The target is a DUF2442 domain-containing protein from Mycobacteriales, possibly a single domain of it: MAVPWPITAVECRGGTVVRIWHADGTVADHDFRYLLGRDGVFAALTAEMTPRAQLVDGTVGWILPDGTVIDLAPDALHAHAVIGQCPGGMCRGWTAEHTVLVRRAE

The starting design is an 85-residue minibinder: SEEERIIEELMEEFKRIAEKFGIEVDYREGAMKIVNKELSRELIRLMKKYFWRLYRAAYISPKPDPEEVRRIVEEFKRELKKLLQ

This is the structural model for those sequences.
Amino acid sequence: MAVPWPITAVECRGGTVVRIWHADGTVADHDFRYLLGRDGVFAALTAEMTPRAQLVDGTVGWILPDGTVIDLAPDALHAHAVIGQCPGGMCRGWTAEHTVLVRRAE
Amino acid sequence: SEEERIIEELMEEFKRIAEKFGIEVDYREGAMKIVNKELSRELIRLMKKYFWRLYRAAYISPKPDPEEVRRIVEEFKRELKKLLQ
């Protein structure tokens, strides 16, 4: 498929809110508080780490103090922003209030 | 359905392979957890490339095709073997 929308820029907006730009021109604010307090992949993600989100190889990620990287698929975040749904209906804790579309793709 | 079962098995196969390298996958959130110290950059990029392709084919697609998912997993395994030789 020739229409990937990798993430091209990441900016902390304050607190747990991160603005994300996709290659297709989509811009959205994501409140990642829904990832906090979880086990598994997100167990080490804290509220203090959330605003340290950064661009990692075409997506948003966090580099933890021990060098561990947690990142998210761009398509999941794009679906939250554009479709207002979690892919496959499987997201835990995410609701539409957590993601605000700022600019739609051209 | 049988198609859904086939896709679930293929996705689980990718997850099991990734876990052998210390990469955890959460399909619910589209997330990977990667322990940097143990893996080359090339391996990490290959894992991400195929995770995102699988995620797109299985969860973003409105009508997932088990043959497409199978081809992606088989391609991943071939590329992984090439990298590890």
């Amino acid at each position: 498929m020739a229409v990937p929308w990798p993430i091209t820029a990441v900016e902390c907006r304050g607190g747990t809110v991160v603005r994300i730009w996709h290659a297709d021109g989509t811009v959205a604010d994501h409140d990642f508080r829904y990832l906090l307090g979880r086990d598994g992949v997100f167990a080490a993600l804290t509220a203090e780490m959330t605003p340290r989100a950064q661009l990692v190889d075409g997506t948003v990620g966090w580099i933890l103090p021990d060098g561990t990287v947690i990142d998210l698929a761009p398509d999941a975040l794009h679906a939250h922003a554009v479709i207002g749904q979690c892919p496959g209906g499987m997201c835990r804790g995410w609701t539409a209030e957590h993601t605000v579309l700022v600019r739609r793709a051209e | 359905s049988e198609e859904e079962r086939i896709i679930e098995e293929l996705m689980e196969e990718f997850k099991r392979i990734a876990e052998k390298f210390g990469i955890e996958v959460d399909y619910r959130e589209g997330a990977m957890k990667i322990v940097n110290k143990e893996l080359s950059r090339e391996l990490i990029r290959l894992m991400k490339k195929y995770f995102w392709r699988l995620y797109r084919a299985a969860y973003i697609s409105p009508k997932p095709d088990p043959e497409e998912v199978r081809r992606i997993v088989e391609e991943f395994k071939r590329e992984l073997k090439k990298l590890l030789q």

The site centers on a target strand running from G67 to L72. The binder's second strand pairs with it and its adjoining residues, forming backbone hydrogen bonds to V69, D71 and A73. On one side, a binder loop lies against the target's R38, F42 and M90. On the other, the binder's second helix covers the target's P74 and A76 and forms salt bridges with its D57, D71 and D75.

Every structure and binding outcome here comes from prediction, and none from measurement. Each round makes replacements in the reference, the best design so far, and compares the result with it.

## Round 1: V25W and I60H

The V25W and I60H variant is predicted to bind far more weakly than the reference. In the binder's second helix, I60 rests against the target's D75 and P87. Histidine keeps D75 but trades P87 for W5, while the binder's R56 loses its salt bridge to D75. W25, in the first strand, finds no lasting partner. Either a polar ring at 60 or extra bulk at 25 could be responsible.

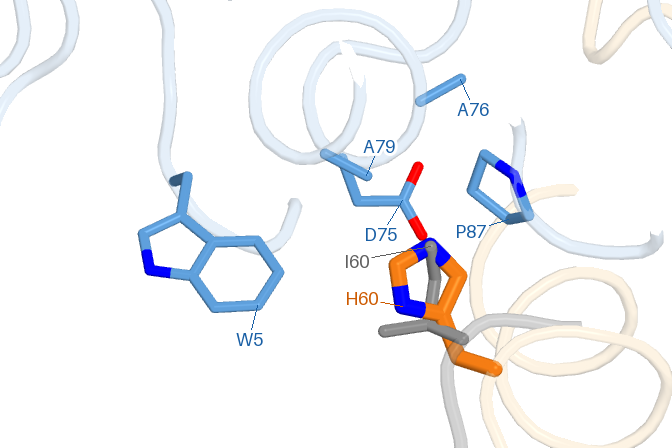
I60H near target W5, D75 and P87, with the old side chain gray, the new one orange and target residues blue. In every panel, a dashed line is a polar contact in that particular model; only those that persist from model to model count as bonds in the text.

## Round 2: N36L and W52Y

No effect on affinity is expected from N36L with W52Y. In the second helix, tyrosine keeps tryptophan's contacts with the target's T59, A73 and P74, adds V3 and L72, and hydrogen-bonds to D71. The loop residue L36 reaches target V69. Losses may offset these gains, since binder K33 leaves target I70 and binder K48 leaves target D57. The reference stays.

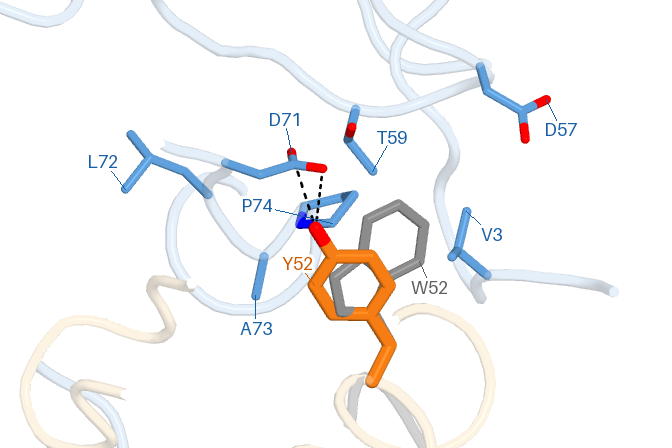
W52Y with target V3, T59, D71, A73 and P74.

## Round 3: R28K and A31L

R28K and A31L make the binder's predicted binding much worse. Beforehand, R28 in the loop touches target M90, and A31 in the pairing strand sits against target F42. The variant cannot be placed reliably, so its contacts are unknown. Leucine may be too large for a space that suits alanine's methyl group.

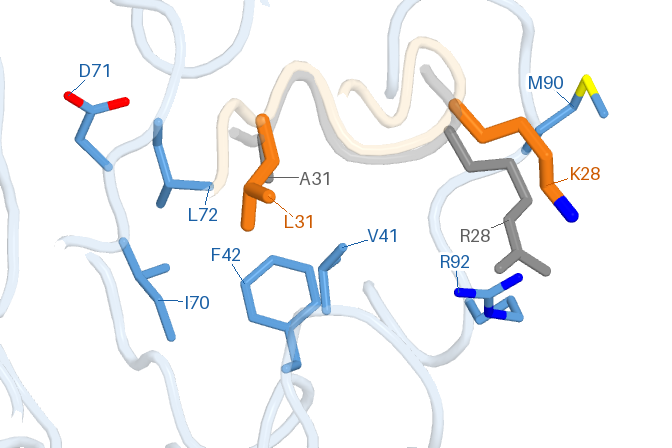
A31L and R28K with target F42, L72 and M90.

## Round 4: R28G and E29F

When you put R28G and E29F into the binder, predicted affinity rises. E29 had formed a salt bridge with target R38 and a hydrogen bond to the backbone of R92. Phenylalanine gives these up and nestles among the target's Y34, L35, R38, F42 and W94, a largely nonpolar patch that plausibly suits a ring better than a charge.

Glycine at 28 releases target M90, which now meets I7 and E8 of the binder's first helix, and binder E4 pairs with target R92. Glycine's flexibility may help the loop settle, so the credit cannot be divided. This design becomes the reference.

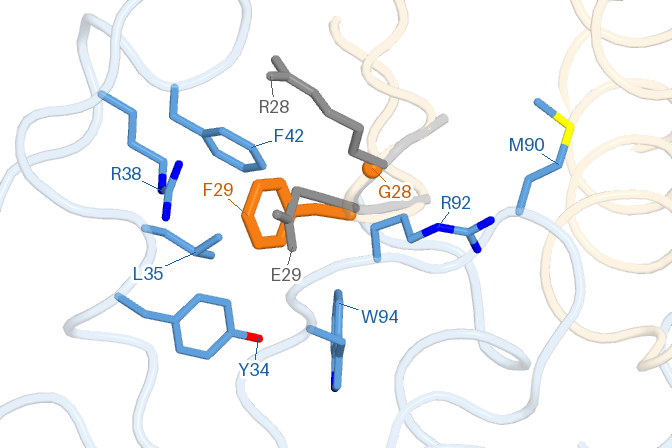
E29F and R28G with target Y34, L35, R38, F42, M90 and W94.

## Round 5: M32N, Y55W and S61Q

Modelled binding with M32N, Y55W and S61Q worsens sharply. N32 preserves the strand's backbone bond to target D71 and adds another hydrogen bond to it. In the second helix, Y55 touches target D75 and A76, whereas tryptophan keeps only A76. Q61, just beyond that helix, loses serine's backbone bond to target G89. The added polar contact apparently cannot make up for the rest.

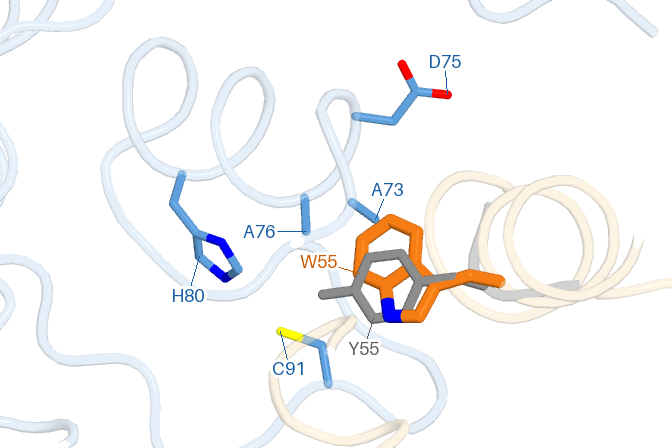
Y55W with target A73, D75 and A76.

## Round 6: F29L, W52F and P62V

The F29L, W52F and P62V variant is expected to bind far more weakly than the reference. Leucine still meets the target's L35, R38 and F42 but no longer reaches Y34 or W94. F52 retains tryptophan's partners, and V62, like proline, only grazes the target loop around G89. A less completely filled patch at 29 is the most visible explanation, though it is not isolated.

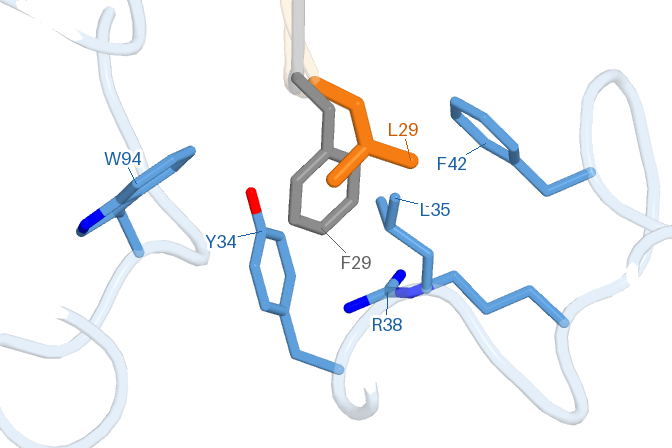
F29L with target Y34, L35, R38, F42 and W94.

## Round 7: E24K and A31Y

The predicted effect of E24K with A31Y is strongly detrimental, and no dependable binding arrangement emerges. E24, in the first strand, had only skimmed target V41, whereas A31 lies directly against target F42. As with leucine, a larger side chain at 31 may keep the two strands from pairing.

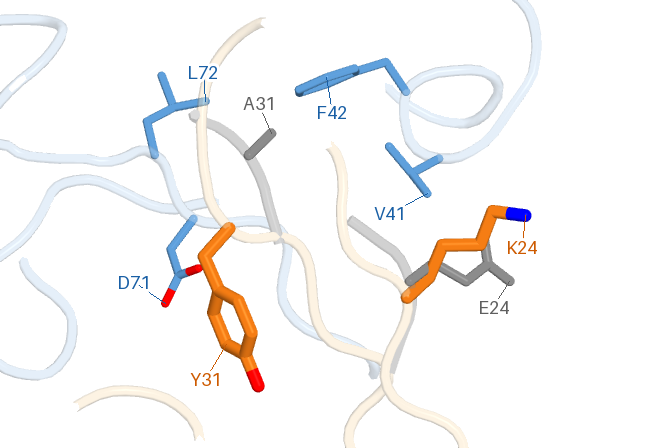
A31Y and E24K with target V41, F42, D71 and L72.

## Round 8: E24R, K49R and Y59K

E24R, K49R and Y59K make the binder bind worse in the prediction. R24 gains target G40, while R49, in the second helix, has no stable partner. Further along that helix, Y59 had covered the target's M90 and C91, but lysine meets G88 instead. The binder's first helix also loses its hold on target M90 and R92. The tyrosine ring may help organize this corner of the interface.

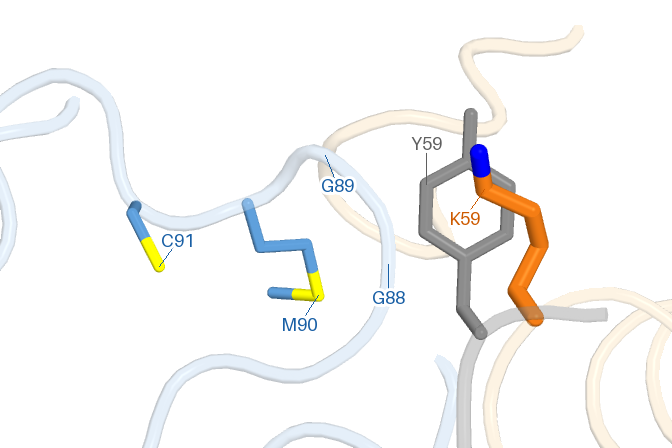
Y59K with target G88, G89, M90 and C91.

## Round 9: E24G and I34V

With E24G and I34V in the binder, computed affinity holds. Position 24 remains at the fringe of target V41. Valine, which like isoleucine is well suited to strands, preserves the backbone bond to target V69. Binder K48 loses its salt bridge to target D57 without evident cost, suggesting that this pair is dispensable. The reference is unchanged.

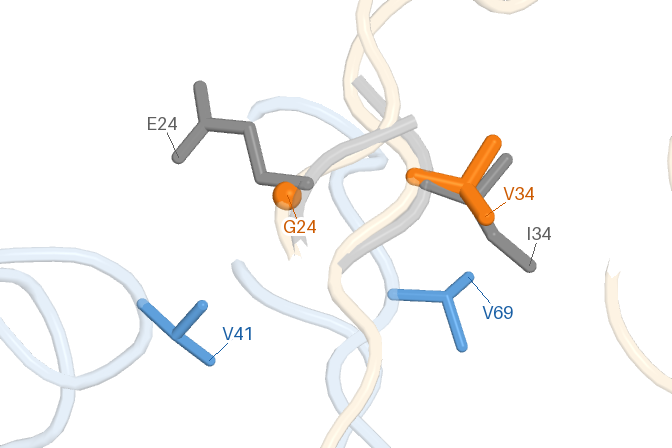
I34V and E24G with target V41 and V69.

## Round 10: K49W and R56V

Predicted binding with K49W and R56V worsens. Tryptophan spreads over the target's M1, A2 and V3, where lysine had hardly made contact. R56, in the second helix, had lain along target P4 and W5 while forming a salt bridge with D75. Valine still touches D75 but has neither the reach nor the charge, which may outweigh the new surface covered at 49.

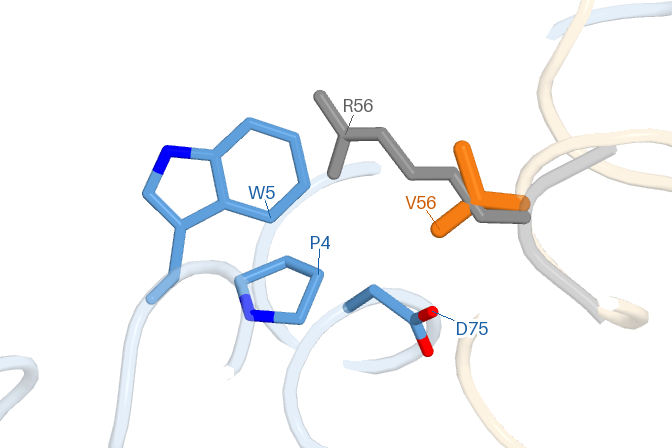
R56V with target P4, W5 and D75.

## Round 11: R56Y and Y59Q

The R56Y and Y59Q variant is modelled as binding more weakly than the reference. Y56 touches target W5 and D75 but cannot form a salt bridge. Q59 keeps target M90 and loses C91. Binder I7 and A58 also let go of M90, and binder E4 parts from target R92. The lost charge and the loosened grip on this target loop could both contribute.

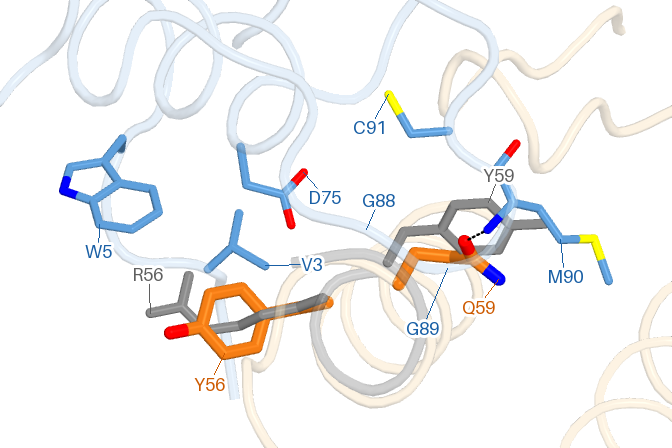
Y59Q and R56Y with target W5, D75, M90 and C91.

## Round 12: F29R, R41H and Y55N

The expected effect of F29R, R41H and Y55N on affinity is severely detrimental. R29 loses the target's Y34 and W94 and brings a positive charge close to its R38 and R92, where repulsion is likely. In the second helix, H41 drops arginine's salt bridge to target D57, and the small N55 only brushes target A73 and A76. Each replacement removes something, so none can be singled out.

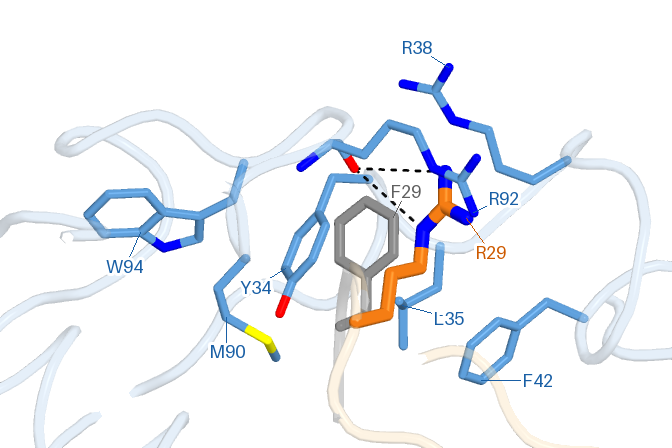
F29R with target Y34, R38, F42, R92 and W94.

## Round 13: K49A and R56A

K49A and R56A make the binder a weaker partner in the model. A49 touches target M1, but A56 loses P4, W5 and the salt bridge to D75. Position 49 changes too, yet the result resembles those with valine and tyrosine at 56, suggesting that arginine's link to D75 matters.

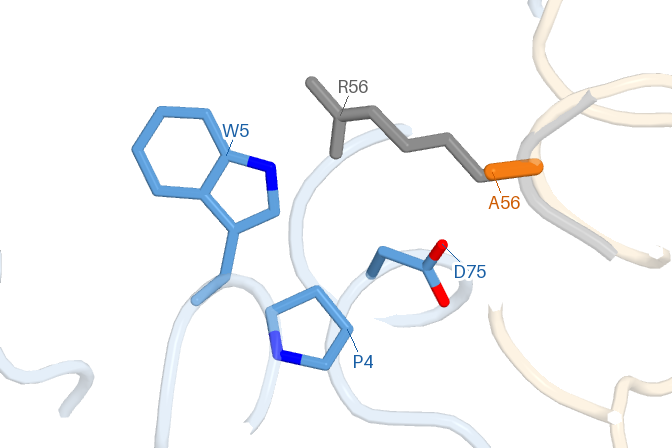
R56A with target P4, W5 and D75.

## Round 14: E4K, I6E and E24Y

When you introduce E4K, I6E and E24Y, predicted affinity rises. The contacts do not explain why. In the first helix, K4 replaces a salt bridge to target R92 with a nearby like charge. Position 6 has no persistent target contact before or after, and Y24 is as marginal to target V41 as glutamate was. The three replacements are carried forward together in the new reference.

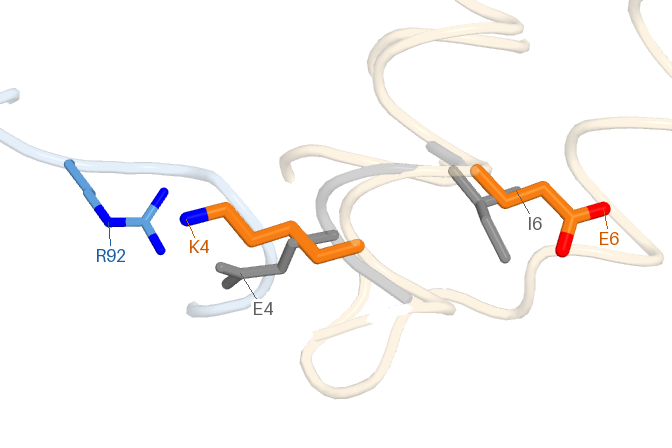
E4K and I6E with target R92.

## Round 15: G30P, A31P and W52R

Computed binding with G30P, A31P and W52R worsens greatly, and the complex has no trustworthy placement. G30 had bonded to the backbone of target A73, with A31 against target F42. Proline lacks a backbone NH and restricts the chain, so consecutive prolines probably disrupt strand pairing. R52 also removes the aromatic surface that covered target V3, T59, A73 and P74.

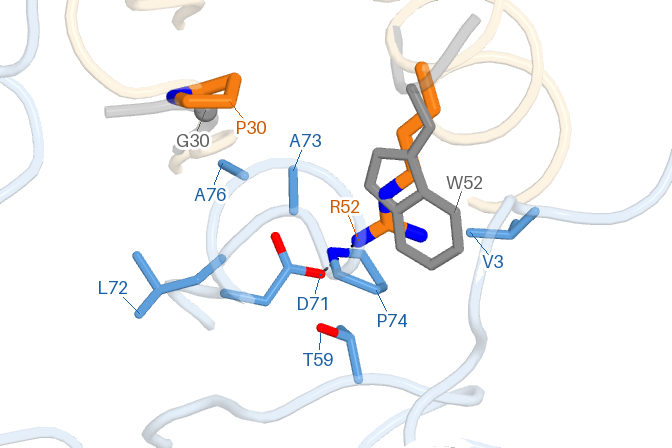
W52R and G30P with target V3, T59, A73 and P74.

## Round 16: K48R and I60L

The K48R and I60L variant is predicted to bind on par with the reference, which stays. In the second helix, R48 keeps lysine's salt bridges to target D57 and D71. L60 keeps target D75 and P87 and adds A79, while binder Y55 slips off D75. Both replacements preserve the original chemistry, which probably accounts for the tolerance.

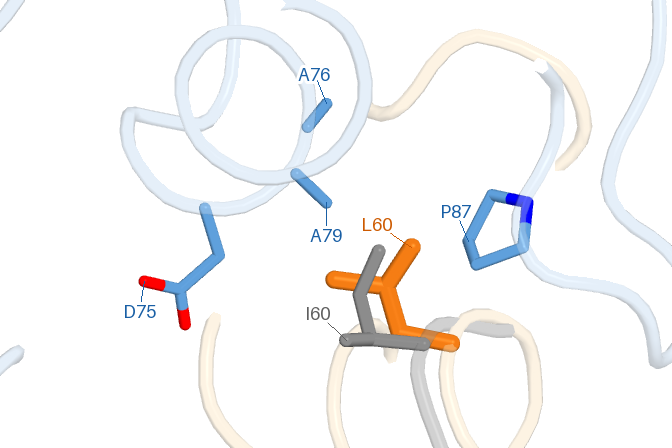
I60L with target D75, A79 and P87.

## Round 17: F29I and R56K

The modelled effect of F29I with R56K is highly detrimental. Isoleucine meets the target's R38, F42 and W94 but loses Y34 and L35. Lysine, although positive, forms no salt bridge with target D75 and makes only glancing contacts. Nonpolar character at 29 and charge at 56 seem insufficient together without the shapes of phenylalanine and arginine.

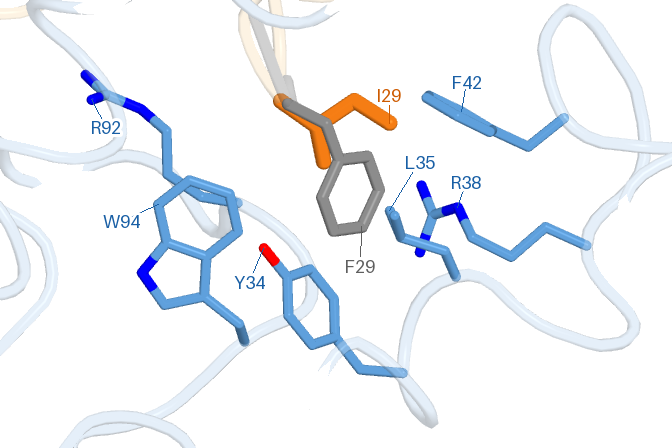
F29I with target Y34, L35, R38, F42 and W94.

## Round 18: G28P and Y55N

G28P and Y55N make predicted binding far worse. P28 gains target C91 but stiffens the loop immediately before binder F29. N55 loses tyrosine's contacts with target D75 and A76 and finds no lasting substitute. Either a constrained loop or an uncovered target helix could explain the decline.

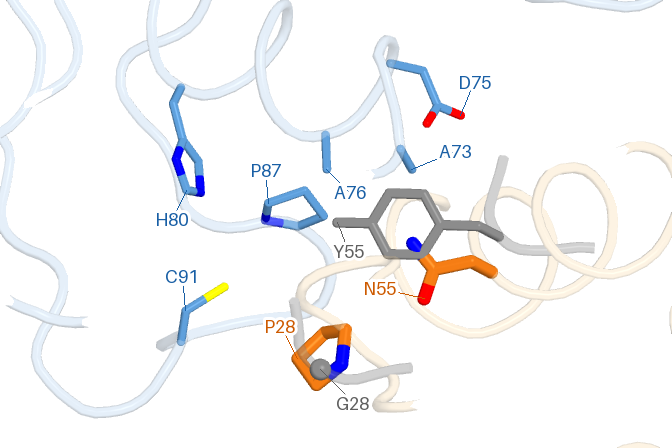
Y55N and G28P with target D75, A76 and C91.

## What the predictions favor

The best design overall comes from round 14 and carries E4K, I6E, E24Y, R28G and E29F. It is predicted to bind far better than the starting design, with a confidently modelled interface.

Its sequence is: SEEKREIEELMEEFKRIAEKFGIYVDYGFGAMKIVNKELSRELIRLMKKYFWRLYRAAYISPKPDPEEVRRIVEEFKRELKKLLQ

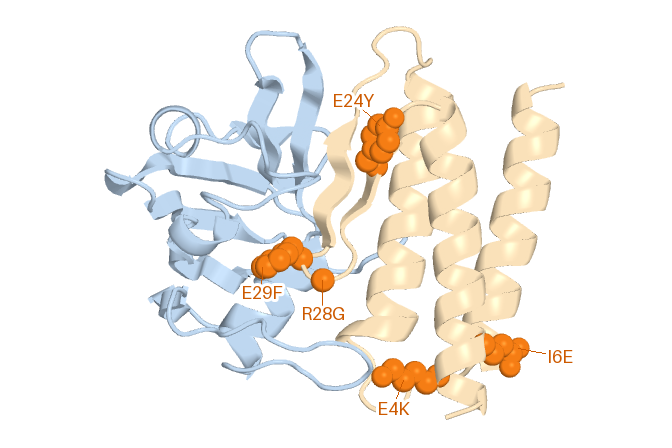
The whole final complex, with the target pale blue, the binder pale orange and side chains that differ from the start as orange spheres.

Because replacements always come in groups, preferences at single positions remain inferences. The predictions favor an intact pairing strand, with binder positions 30, 32 and 34 bonding to the backbone of target A73, D71 and V69. They favor a small alanine at 31 against target F42 and, following glycine at 28, a phenylalanine at 29 against target Y34, L35, R38 and F42.

Along the binder's second helix, they favor a positive side chain at 48 beside target D71, tryptophan or tyrosine at 52 over P74, and tyrosine at 55 against A76. Position 56 does best with arginine paired to target D75, position 59 with tyrosine over M90 and C91, and position 60 with isoleucine or leucine near P87.

The changes to avoid, on these predictions, are bulk at 31, proline at 28, 30 or 31, an aliphatic or positive side chain at 29, and the loss of Y55, R56 or Y59. Extra contacts at the edge of the site do not appear to compensate for weakening these central ones.